# Mutating a minibinder against an initiator Rep protein

The target is an initiator Rep protein WH1 domain-containing protein from Gammaproteobacteria.

Target sequence: MSTLRHHRQSTVHPNLILRTPIFTPVGRTSRAKGRVADLSSAMREITFARTEGYDDVKIFGSRLNIDTDFKIWTGIVRAFEQYGFQPNGLEMSFSEFSRLCGYPSSAQSTVLKTRVDTSLTRIMSQVITFSAGSKTHKTHLLQSATYDIDANKIKLVPDERLWELYRIDHEILLSLDTQEALQRRETAQCLYMFIHALPKNPAPLAFSRIRSRLCLTGTEAEVNRSIVNGLAEWRRLVTWITH

Starting binder sequence: MTNKELFEKFLEESKPLTDEFLKNPEKIDENMAIIALLALEFSGGKSEDLLYIAADYKHYLFEKIQ

This is the structural model for those sequences.
């Protein structure tokens, strides 16, 4: 079928993943409630939606955390980037998968295995719907995942429609080093993704759109402060580099 | 002042840094971080203006790198 291009220091992501509230800075306790996000506007900018004639695109499921769940998602993308599209799935050791996610070998533990397993469940719980006329197609970000505790192996089965999206959408490269430098700084990570996915000369960003993308609550002053503090964390990218 | 005029003014004031950044395109994320911090001061902390400047600056750099 098709393969993602290999990028040793970066991962490729479509505008849809980065511009919309699929991965959010929301904490784990706020994930109890599902959400519906209308992705139709972003999907109309890509060839896949225009070619297929879909006029309504939505995603359902628990909110995914931009620090923890996106780290696992990065590992999934890198697995298929490195080994290609495998319709029957990719099997690898947990150690290899955790390295693809960006975890050091010293972090290997049963706690990490539980975090990865829980995150895979949340990623699989996402339902994407595509509607055109009377037809509605339903699919997932990941078709299935199997974790064999005794064999210490993980198997990932890709979703064919998501691969089509990754092949045809705008390829935006996110730096793995930048993601590591901003770890645990969810608002900063979300701003990094959002800014990288914005078009040239973006329409004026209404405060409500910024608040919605970042899932920020509170007064206007409190939200503005959170955005400013989040961008200020980007100094980690500067002080991290000594040149 | 319009968003375009705001961006053009920021770009004028940041030109020496921009010229240096274009010599090191592989460090785009670090360069964007420096610009975002400068834009924070320039915008007086208004997040809409800050995000607009950051987004347009990213596109400006990528257009120049081509």

All structures and outcomes here are computed predictions, and none has been confirmed by experiment.

## Step 1: L37->E

The L37->E variant shows poorer predicted binding than the start, which remains the working design. L37, on binder helix 2, rests against target A232 and R235, while the glutamate variant has no reliable placement. In this setting, a carboxylate is probably a poor substitute for leucine's nonpolar surface, even near an arginine.

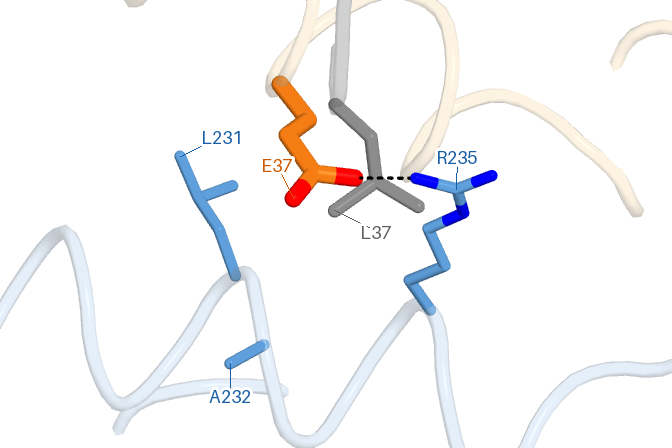
L37->E, with the old side chain gray, the new one orange, and target L231, A232 and R235 blue. Each close-up shows one of several predicted models, with close polar atoms joined by dashes; a bond that most other predictions lack is treated as absent in the text.

## Step 2: A33->K

As for A33->K, the binder is predicted to end up binding worse. The methyl group of A33, on helix 2, sits against target W234 and L237. The variant's pose is uncertain, but a long, charged side chain plausibly fits badly beside these hydrophobic residues.

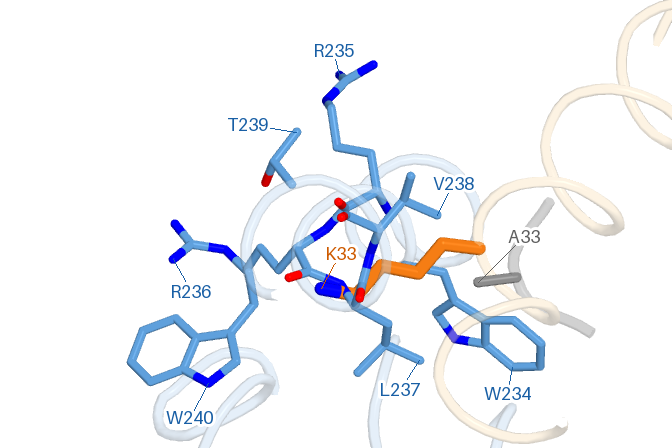
A33->K laid onto the working design's pose, near target W234 through W240.

## Step 3: E63->N

Modeling suggests that, upon E63->N, the binder loses affinity. E63, on helix 3, lies against target K200 and forms a salt bridge with it. Asparagine is shorter and neutral, so losing the charge pair is a likely cause, though its own contacts cannot be assigned.

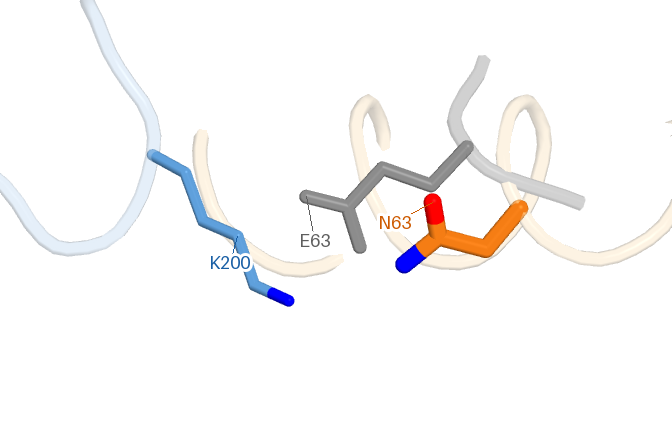
E63->N beside target K200.

## Step 4: E30->N and L37->A

With E30->N and L37->A both present, the binder's hold is expected to loosen. On helix 2, E30 touches target V238, and L37 touches target A232 and R235. Shortening both side chains may remove useful packing, but the variant lacks a dependable pose and neither mutation can be blamed alone.

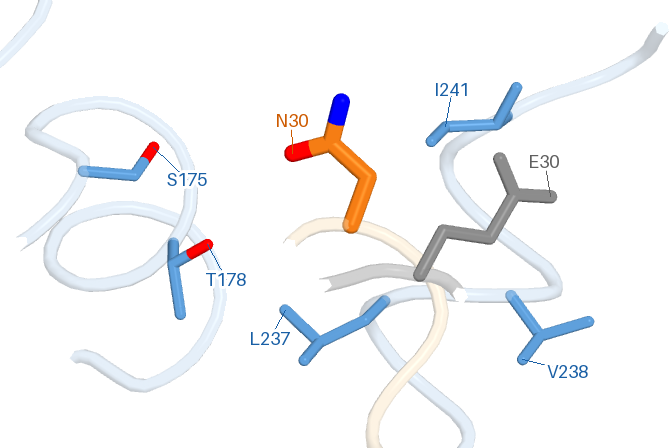
E30->N laid onto the working design's pose, with target residues including L237 and V238.

## Step 5: S47->P and K58->Y

There is reason to expect that S47->P with K58->Y makes binding weaker. On helix 3, S47 hydrogen bonds to target N224 through backbone and side chain, and touches target I227. Binder K58 lies against target H196 and bonds to its backbone. Proline lacks serine's hydroxyl and backbone NH, and tyrosine lacks lysine's charge. Either could matter, and the unsettled pose does not separate them.

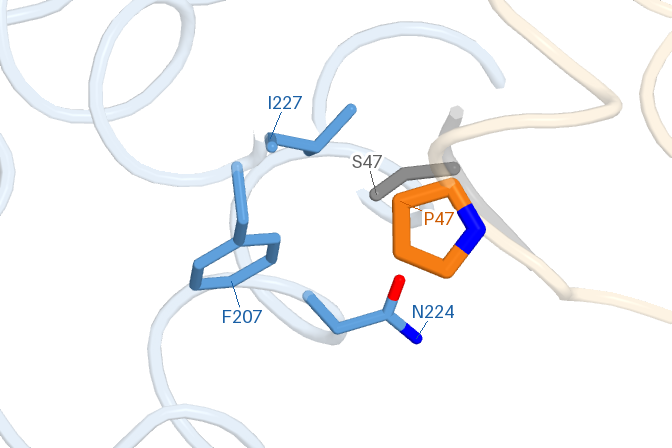
S47->P laid onto the working design's pose, near target F207, N224 and I227.

## Step 6: K46->I

The predicted effect of K46->I on binding is strongly detrimental. K46, in the loop before helix 3, only grazes target N224, and the variant cannot be placed with confidence. The contacts do not explain so large a loss.

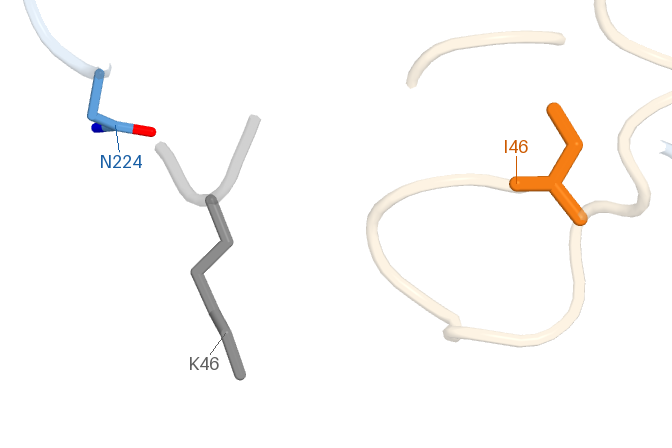
K46->I laid onto the working design's pose, beside target N224.

## Step 7: E48->F

The E48->F variant shows poorer modeled binding. E48, on helix 3, leans on target F207. Pairing aromatic rings can be favorable, yet no trustworthy arrangement emerges here. Perhaps the rigid ring cannot fit where the flexible glutamate does.

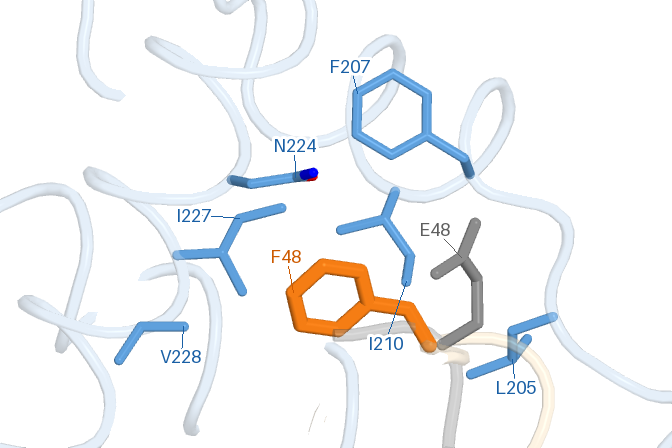
E48->F with target residues including L205, F207 and I210.

## Step 8: A33->E

As for A33->E, the binder ends up binding far worse in the prediction. Alanine's contact with target W234 and L237 gives way to an ill-defined pose. Since lysine also loses here, the likely problem is bulk or charge of either sign against a hydrophobic patch.

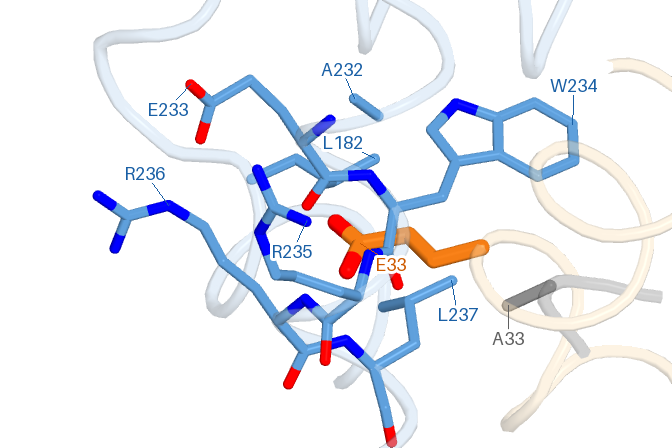
A33->E laid onto the working design's pose, near target L182 and A232 through L237.

## Step 9: K58->Y

Modeling suggests that, upon K58->Y alone, the binder loses affinity. Lysine offers a flexible stalk to lie along target H196 and an amino group to bond with its backbone. Tyrosine, whose placement is unresolved, probably cannot reproduce that geometry. This mutation may account for some of the loss in step 5, leaving the proline's share unknown.

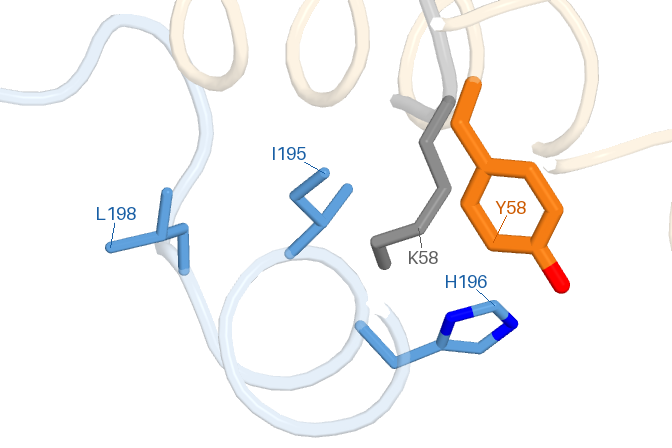
K58->Y laid onto the working design's pose, near target I195, H196 and L198.

## Step 10: K4->E

The computed effect of K4->E on binding is favorable, and this variant becomes the working design. Neither side chain at this helix 1 position keeps any contact with the target. Elsewhere, binder Y52 gains contact with target N201, and binder L37 loses contact with target A232.

These changes offer no clear explanation. Glutamate near a helix's N-terminus generally suits the helix dipole, so the benefit may come indirectly through the binder's fold.

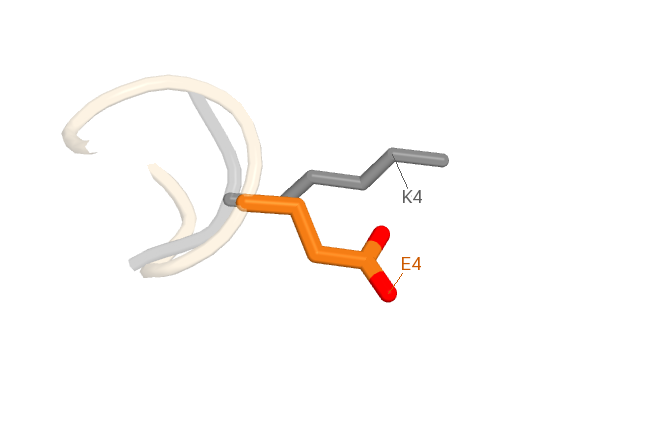
K4->E, with no target residue close enough to draw.

## Step 11: L37->E

With L37->E added to the design carrying E4, the binder's hold is predicted to loosen greatly. L37 now rests only on target R235, and the glutamate variant again has no clear pose. In this background, helix 2 apparently still depends on the leucine to seat it.

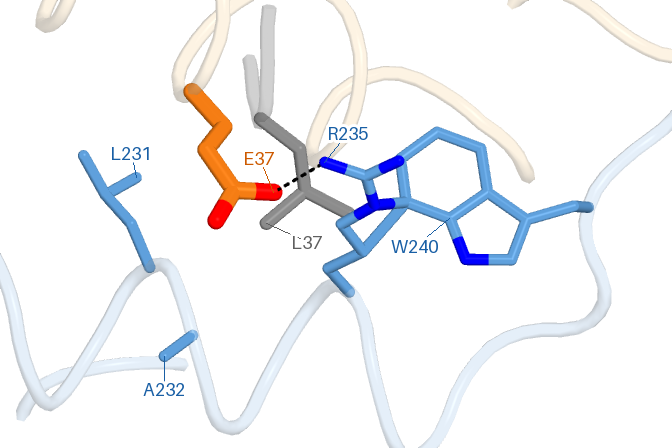
L37->E near target L231, A232, R235 and W240.

## Step 12: E30->K

There is reason to expect that E30->K makes binding much weaker. In the working design, E30 lies along target L237, V238 and T239, hydrogen bonding to the backbone and side chain of T239. Lysine's contacts are uncertain, but its charged amino group cannot accept hydrogen bonds as a carboxylate does, which may explain the loss.

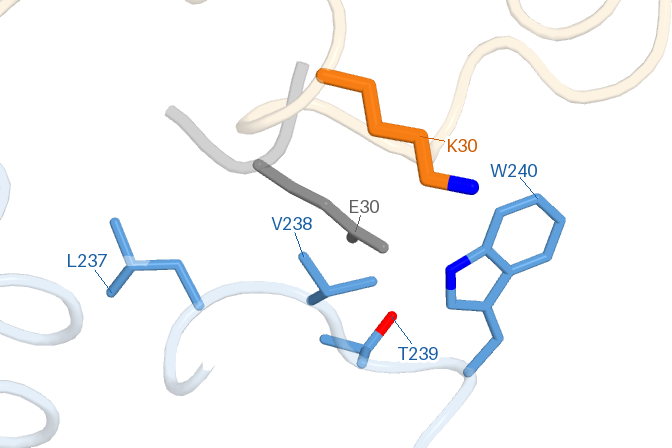
E30->K laid onto the working design's pose, near target L237 through W240.

## Step 13: D56->Q and I65->M

As for D56->Q with I65->M, the binder is predicted to bind better, and both helix 3 mutations join the working design. D56 hydrogen bonds only to the backbone of target N201. Q56 keeps that bond, adds one to the N201 side chain and nestles against it. Position 65 has no persistent target contact before or after. Meanwhile, packing is lost between binder E30 and target T239, and between binder Y52 and target N201.

Glutamine's longer reach and its amide, which both donates and accepts hydrogen bonds, offer a plausible explanation. Neither mutation is tested alone, however, so the gain belongs to the pair.

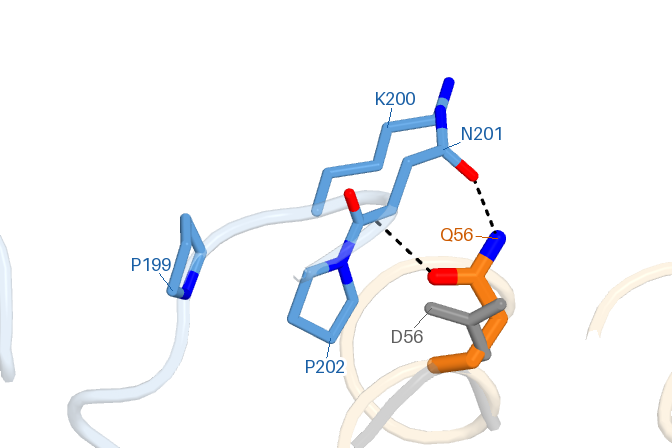
D56->Q beside target P199, K200, N201 and P202.

## Step 14: E30->Y and K58->G

The variant with E30->Y and K58->G shows far poorer predicted binding. It gives up the carboxylate that bonds to target T239 beside L237 and V238, as well as the lysine that lies against target H196. Glycine may also destabilize helix 3. No reliable pose results, and the loss cannot be divided between the mutations.

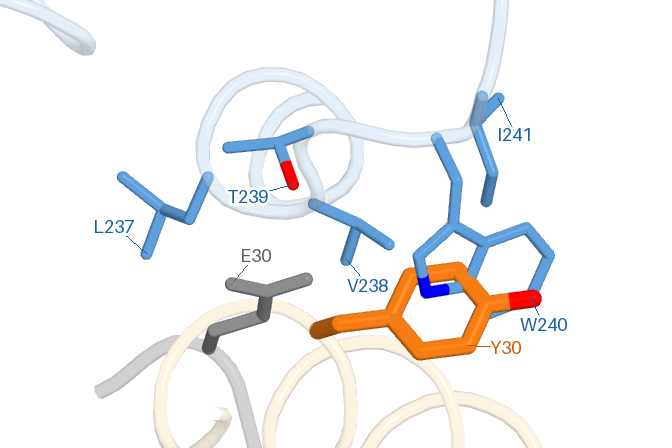
E30->Y laid onto the working design's pose, near target L237 through I241.

## Step 15: A55->V

Modeling suggests that, upon A55->V, the binder gains affinity, and the mutation is kept. On helix 3, A55 reaches only target L198, whereas V55 also meets target I195 and P202. Its added methyl groups probably fill this nonpolar site more completely.

Elsewhere, binder E30 regains packing with target T239, and the backbone of binder G45 bonds to target N224. Binder E48 bonds to the backbone of target F207 and no longer sits near the like charge of target E220. These adjustments may help too, although binder Q56 loses its packing against target N201.

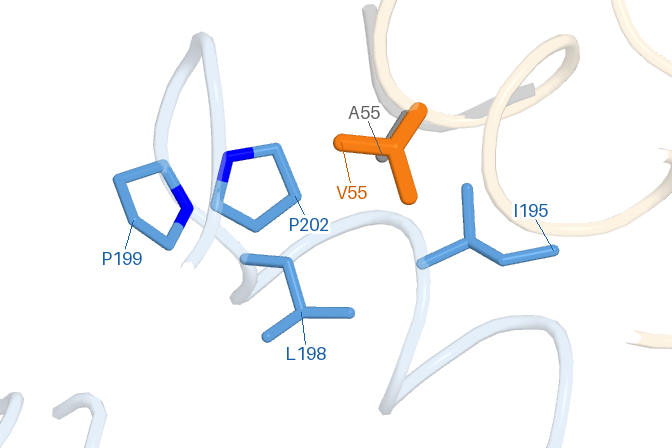
A55->V among target I195, L198, P199 and P202.

## Step 16: Q56->S

With Q56->S present, the binder's hold is expected to loosen, so glutamine stays. Q56 hydrogen bonds to the backbone and side chain of target N201, while S56 makes no lasting target contact. Serine is polar but appears too short to span the gap.

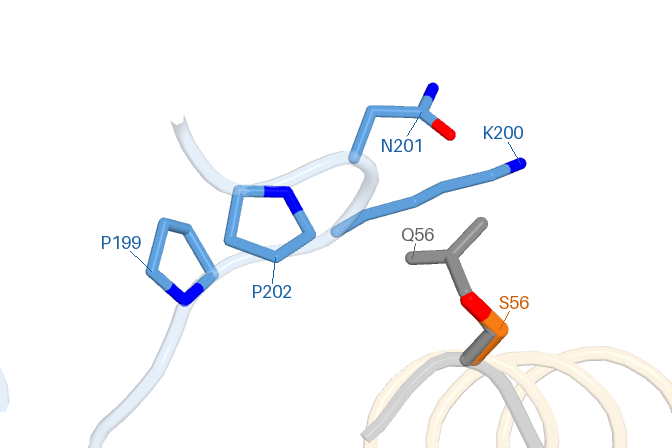
Q56->S beside target P199, K200, N201 and P202.

## Step 17: L37->E

There is reason to expect that L37->E now makes binding stronger, and it enters the working design. The binder shifts on the target. Where L37 touches target A232 and R235, E37 forms a salt bridge with target R225 and lies against target V228. Binder M32 gains contact with target A232 and W234. Binder D29 gives up its hydrogen bonds to target T178 and Y192, along with its packing on Y192, and meets target R235.

The same mutation loses in steps 1 and 11. Since step 11, the binder has acquired V55, Q56 and M65. One interpretation is that helix 3 is now anchored well enough for the binder to settle where glutamate finds a positive partner.

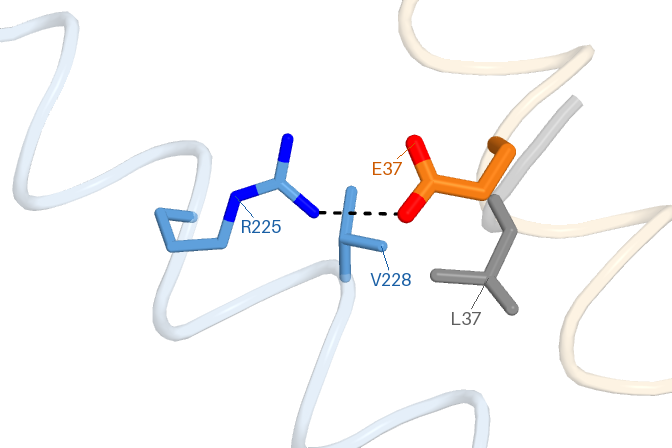
L37->E near target R225 and V228, with the previous binder laid onto the new pose.

## The final design

The best design carries K4->E, L37->E, A55->V, D56->Q and I65->M. It is predicted to bind far better than the start, and its interface is modeled with confidence.

Final binder sequence: MTNEELFEKFLEESKPLTDEFLKNPEKIDENMAIIAELALEFSGGKSEDLLYIAVQYKHYLFEKMQ

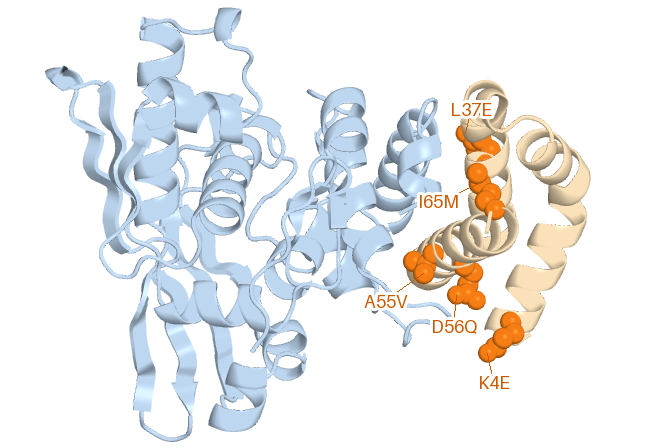
The whole final complex, with the target pale blue, the binder pale orange, and side chains that differ from the start as orange spheres.

## What this target wants from a binder

The predictions favor a hydrophobic center on binder helix 3. L51 meets target F194, I195, L205 and I210, while binder L50 and A54 cover target I227 and L231. At position 55, valine is preferred to alanine. Helix 2 extends this surface with M32, A36 and L40, against target V228, L231, A232 and W234, and binder F21 and M65 touch target I241. Most of these roles rest on the modeled structure alone.

Around that center, the predictions favor polar side chains with enough reach: Q56 for target N201, K58 for target H196, and an acidic E63 for target K200. Binder H59 bonds to the target backbone at L198 and K200, and binder S47 to target E220 and N224. Away from the interface, glutamate is preferred to lysine at position 4.

In the backgrounds tested, the predictions disfavor large charged residues at binder position 33, lysine at 30, isoleucine at 46, aromatic rings at 48 or 58, serine at 56 and asparagine at 63. Position 37 depends on context: leucine is favored in the earlier designs, and glutamate only with the revised helix 3, in a pose that pairs it with target R225.